Substitutions in a minibinder against a RelE/ParE family toxin

The target was a type II toxin-antitoxin system RelE/ParE family toxin from Nitrobacteraceae, possibly a single domain of the protein. All structures and binding outcomes here were computed, not measured.

Target sequence: MFPVKLRWSDTARRELEQIFAFVRERSPASARSVAQRILHRARFLREFPFSGKESQVAGVRRLFVVNYPYVILYEIHQSDDEVLIVSVRHTARKQPPAED

Starting design: NEELEKQKELYIEIISDFIEDLKNLIKHTLKDLRKILRMMEYAKKYGKNPEERVKELSELYIKVVIKMIKGIIEILNLIKEAVEALIKVLAAM

Backbone model:
Amino acid sequence: MFPVKLRWSDTARRELEQIFAFVRERSPASARSVAQRILHRARFLREFPFSGKESQVAGVRRLFVVNYPYVILYEIHQSDDEVLIVSVRHTARKQPPAED
Amino acid sequence: NEELEKQKELYIEIISDFIEDLKNLIKHTLKDLRKILRMMEYAKKYGKNPEERVKELSELYIKVVIKMIKGIIEILNLIKEAVEALIKVLAAM
Repeated sequence: MFPVKLRWSDTARRELEQIFAFVRERSPASARSVAQRILHRARFLREFPFSGKESQVAGVRRLFVVNYPYVILYEIHQSDDEVLIVSVRHTARKQPPAED
Repeated sequence: NEELEKQKELYIEIISDFIEDLKNLIKHTLKDLRKILRMMEYAKKYGKNPEERVKELSELYIKVVIKMIKGIIEILNLIKEAVEALIKVLAAM
């Protein structure tokens, strides 16, 4: 019922930084908007951690970010009242194995 | 032209996922609302201050409903954005 804690893995933080740098180099005007949309979408999980569809990897859920078609992969750690953002990826790219 | 076909299929998948997100949001929120109703029934039967406790739980119930409505609106806006993107892809084909 109450918001859960939102935590970002080191992998997800690095991937977000890579996305920001990639977009900034090609379209500087869009870079902040892309990062803000990803962060805003992830904050949705504080209120609605179960909203994302379960992925093919057990315990990992996915959440799409529209207009900049990225996907957020995350886990729900109920014992810690926490959502862990595991990865953020472009939808046209291969997904690496799920790990921290 | 193959790239546009892939983009079309991607946005169809995104829209389908948002509909599933909406279903999951409503399902889990309704579960929370039912829990609050059970807590109200318990307070009526066994509570020391039943009127005060029921009032508190009623206020919580309303807060949860408002949160659900705001979440539904957010997902509907995402669906609208995805549909608009799909229309642009279809128009380019």

The 93-residue binder lay against the target with two helices. Along the first, Glu13, Ile14, Asp17 and Phe18 gathered around target Phe64, Asp21 paired with target Arg41, and Leu25 rested on target Phe44 and Phe48. The second helix ran along the target helix spanning Arg37 to Glu47. Each design was compared with the parent, meaning the best design up to that point.

Design 1. Leu25Phe replaced the first-helix leucine lying against target Phe44 and Phe48. The design ranked far lower, and no reliable binding arrangement was predicted. A rigid ring may have been hard to fit against these aromatic side chains, though no contacts were available to confirm this.

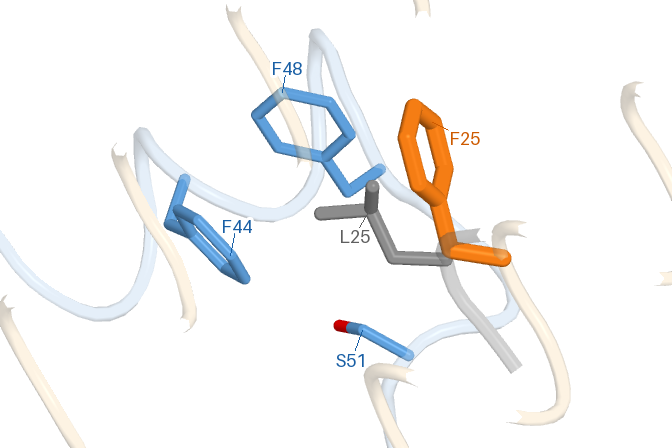
Leu25Phe beside target Phe44, Phe48 and Ser51, with the old side chain gray, the new one orange and target residues blue, as in all close-ups. Dashes in these pictures mark polar contacts in a single prediction; the discussion ignores those that don't recur across predictions.

Design 2. Leu78Val shortened a second-helix side chain that leaned on target Arg41. Computed binding went down sharply, leaving the binder's placement uncertain. Valine reaches less far and favors helices less than leucine, and either could have mattered.

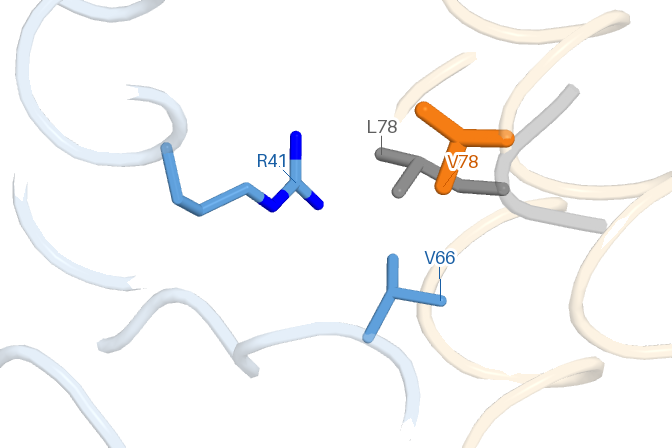
Leu78Val with target Arg41 and Val66.

Design 3. Asp17Tyr removed a first-helix carboxylate that formed a salt bridge with target Arg62 and touched Phe64. It came out far behind in the prediction, without a dependable model of the complex. Losing the negative charge beside the arginine was a plausible cause.

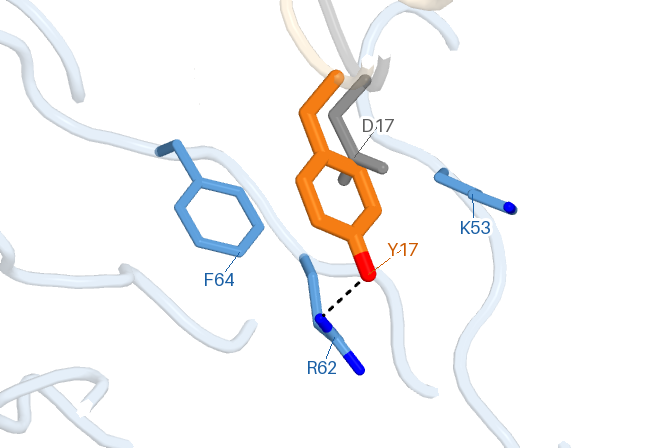
Asp17Tyr with target Lys53, Arg62 and Phe64.

Design 4. Leu25His put a polar ring in place of the leucine contacting target Phe44 and Phe48. The predicted effect was strongly negative, and the binder could not be placed with confidence. Together with design 1, this suggested that the patch accommodated rings poorly, whether polar or not.

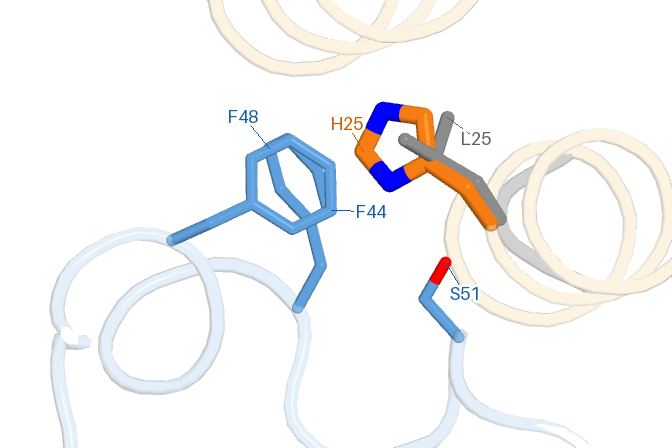
Leu25His, laid onto the parent's pose, with target Phe44, Phe48 and Ser51.

Design 5. Asp21Tyr/Met68Phe changed both helices. Asp21 had paired with target Arg41 and made a backbone hydrogen bond with Ser51, while Met68 only grazed Phe48. The pair scored far below the parent. Tyr21 lay against target Ser51, Gly52 and Leu63 and hydrogen-bonded to the backbone of Arg62 and Phe64, but the salt bridge was gone. Phe68 found no lasting partner, and binder Leu25 lost target Phe44. The missing charge may have outweighed the new contacts, although neither substitution was tested alone.

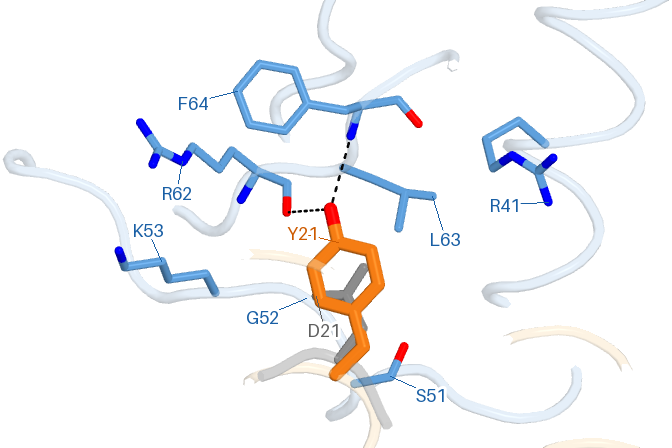
Asp21Tyr with target Arg41, Ser51, Gly52, Lys53, Arg62, Leu63 and Phe64.

Design 6. Ile14Lys/Leu25Val altered first-helix residues resting on target Phe64 and on Phe44 and Phe48, respectively. The design ranked higher and became the parent. Lys14 kept the Phe64 contact and added hydrogen bonds to the backbone of target Val65, Val66 and Tyr68, while Val25 retained both phenylalanines. Binder Leu78 also gained target Val66. Lysine seemed well suited, since its hydrocarbon stem can cover a ring while its amine reaches loop carbonyls, but the credit could not be divided between the substitutions.

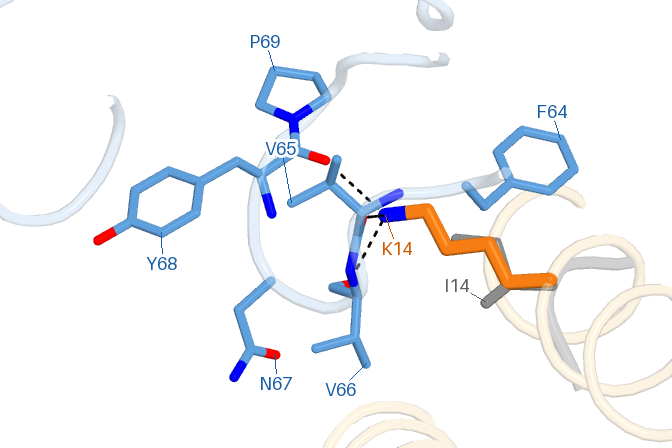
Ile14Lys with target Phe64, Val65, Val66, Asn67, Tyr68 and Pro69.

Design 7. Phe18His/Glu81Asn changed residues flanking target Val66. Phe18 had also touched Phe64, and Glu81, on the second helix, had a salt bridge to Arg37 and a hydrogen bond to Asn67. Computed binding fell steeply. Both new side chains barely reached the target, and binder Lys14, Glu74 and Leu78 lost contacts too. Reduced hydrophobic cover, the missing charge or both may have been responsible.

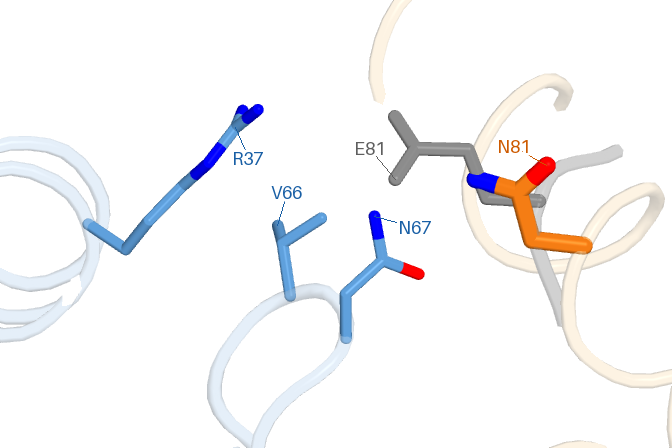
Glu81Asn with target Arg37, Val66 and Asn67.

Design 8. Ala85Met lengthened a second-helix residue with no consistent target contact. It ranked about level with the parent, which was kept. The methionine only brushed target Asn67, probably too lightly to matter.

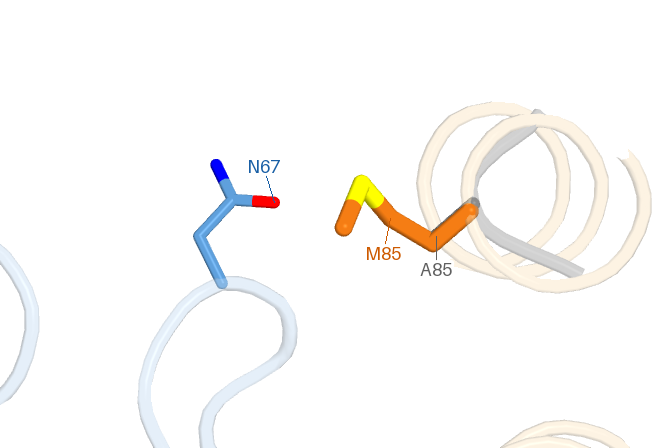
Ala85Met near target Asn67.

Design 9. Glu74Lys reversed the charge of a second-helix residue that hydrogen-bonded to target His40 and lay on Phe44. The predicted effect was neutral, and the parent stayed. Lys74 still covered Phe44, suggesting that a long side chain sufficed. The His40 bond disappeared at little apparent cost, as did salt bridges from binder Asp17 to target Lys53 and binder Lys67 to target Glu47.

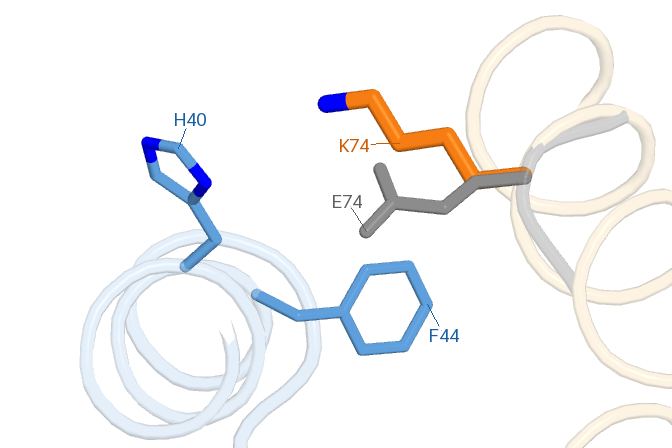
Glu74Lys with target His40 and Phe44.

Design 10. Asp32Ala trimmed a first-helix residue touching target Met1. Computed binding hardly moved, so the substitution was not kept. Alanine made no persistent contact, implying that this touch at the target's terminus contributed little.

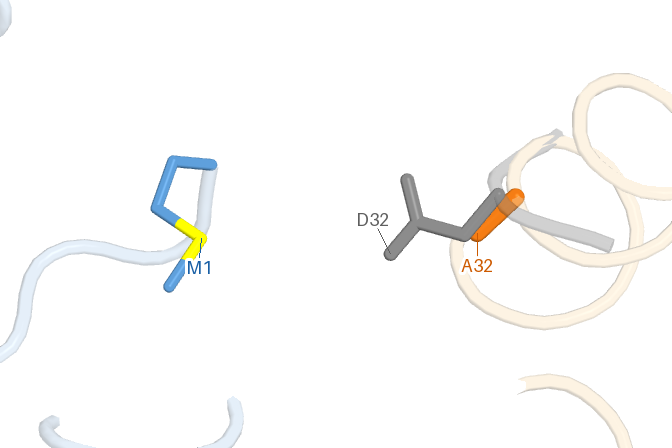
Asp32Ala near target Met1.

Design 11. Asp17Leu replaced the aspartate that, in this parent, paired with target Lys53 and Arg62 and touched Phe64. It scored far below the parent. Leu17 retained only Phe64, which binder Glu13 and Lys14 no longer touched, and Glu13 also lost Arg62. A new hydrogen bond from binder Tyr11 to target Asn67 evidently did not compensate. As with tyrosine, the likely problem was an uncharged residue facing basic ones.

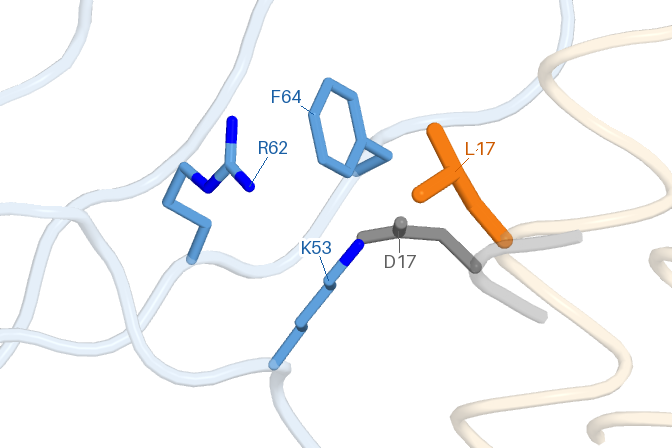
Asp17Leu with target Lys53, Arg62 and Phe64.

Design 12. Val64Ile enlarged a second-helix binder residue that had no stable target contact. It came out roughly even in the prediction and was set aside. Ile64 reached target Met1, which again seemed to offer little.

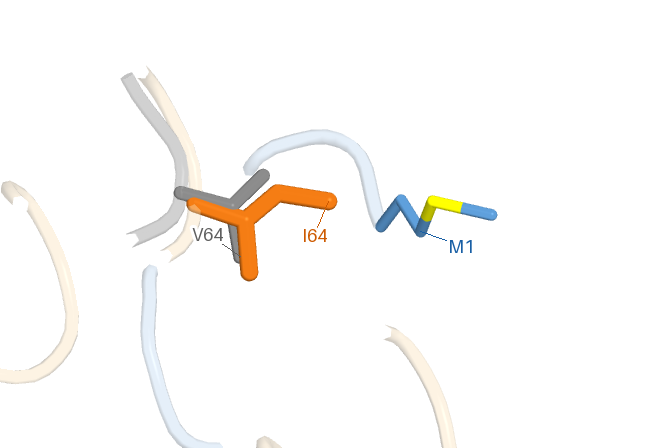
Val64Ile near target Met1.

Design 13. Glu2Val changed the start of the first helix, where the glutamate had no regular target partner. The ranking was essentially unchanged, and the parent remained. Valine also made no lasting contact. Binder Asp17, Asp21 and Asn24 lost contacts with target Lys53, Ser51 and Phe50, respectively, with no evident link to this distant position.

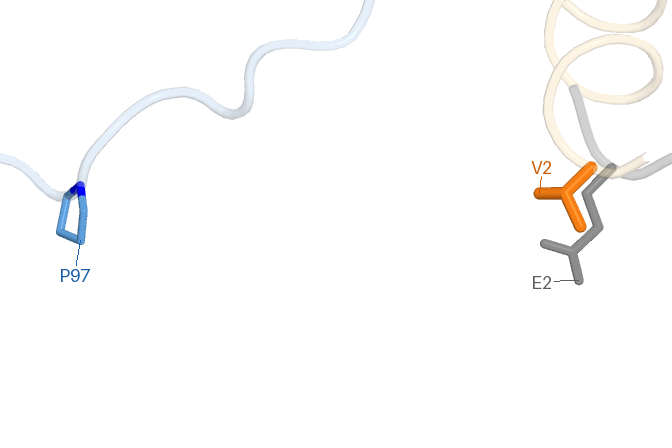
Glu2Val with target Pro97.

Design 14. Glu2Ala put a smaller residue at the same noncontacting position. It scored alongside the parent and was not adopted. Ala2 stayed clear of the target, though binder Lys35 regained a touch on target Met1. Position 2 appeared to matter little.

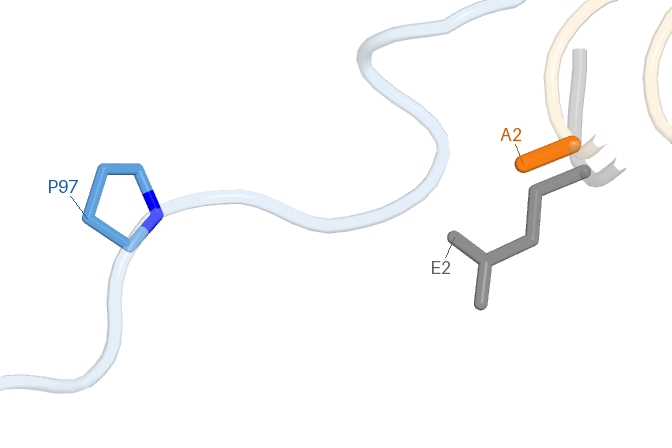
Glu2Ala with target Pro97.

Design 15. Glu13Leu replaced a first-helix glutamate that paired with target Arg62 and contacted Phe64. Computed binding went up, making this the new parent. Leu13 kept Phe64 and gave up the salt bridge. Binder Asp17 also lost its pairing with target Lys53, and Asn24 its bond to the Phe50 backbone. Leucine probably suited the aromatic ring better, while Asp17 remained to balance Arg62.

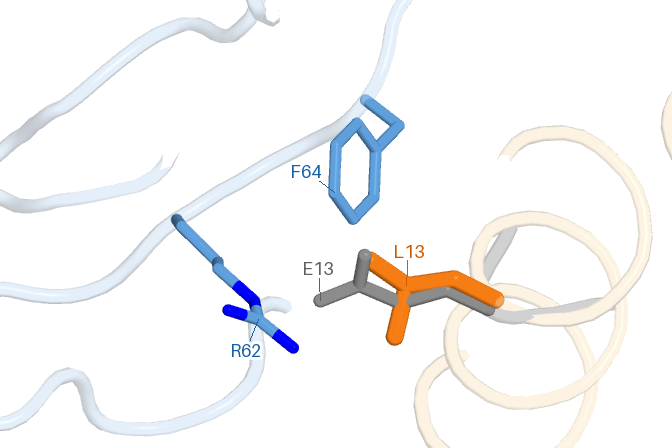
Glu13Leu with target Arg62 and Phe64.

Design 16. Asp21Glu lengthened the first-helix acid that paired with target Arg41 and touched Ser51. It came out ahead in the prediction and was kept. Glu21 preserved both interactions and added contact with target Leu63. The extra methylene probably supplied reach without sacrificing the charge that tyrosine had removed.

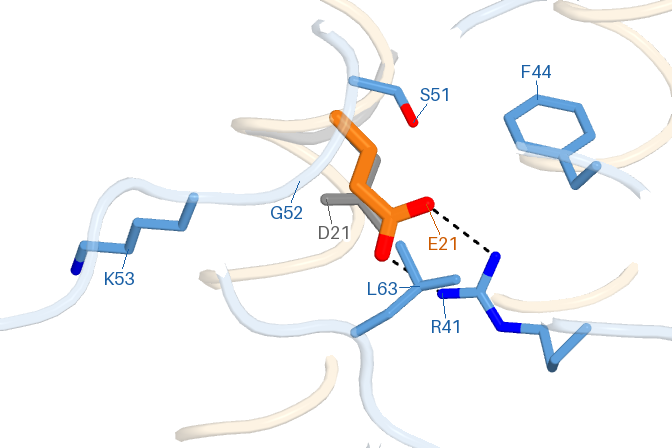
Asp21Glu with target Arg41, Phe44, Ser51, Gly52, Lys53 and Leu63.

Design 16 was the best overall, carrying Glu13Leu/Ile14Lys/Asp21Glu/Leu25Val. It ranked far higher than the starting design, with a confidently predicted interface.

Final design: NEELEKQKELYILKISDFIEELKNVIKHTLKDLRKILRMMEYAKKYGKNPEERVKELSELYIKVVIKMIKGIIEILNLIKEAVEALIKVLAAM

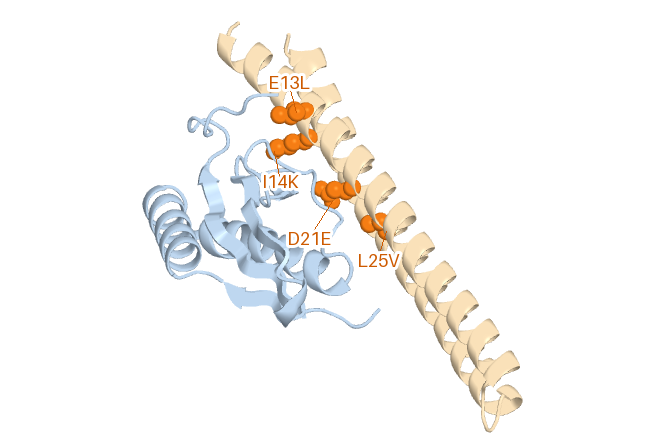
The final complex, with the target pale blue, the binder pale orange and side chains that differ from the start shown as orange spheres.

The predictions favored a binder that covered the target's aromatic patches and offered acids to the nearby arginines. Around target Phe64 and Val66, that meant leucine at binder position 13, with Phe18 retained and Lys14 reaching the loop backbone, although the evidence for the latter two came from paired substitutions. Aspartate at 17 suited target Arg62, glutamate at 21 suited Arg41, and Glu81 remained opposite Arg37. Position 25 favored an aliphatic side chain against target Phe44 and Phe48, and position 78 preferred leucine to valine. Positions 2, 32, 64, 74 and 85 tolerated the changes tried without predicted gain. The predictions argued against rings at 25, shortening Leu78, removing the charge at 17, and the combinations Asp21Tyr/Met68Phe and Phe18His/Glu81Asn.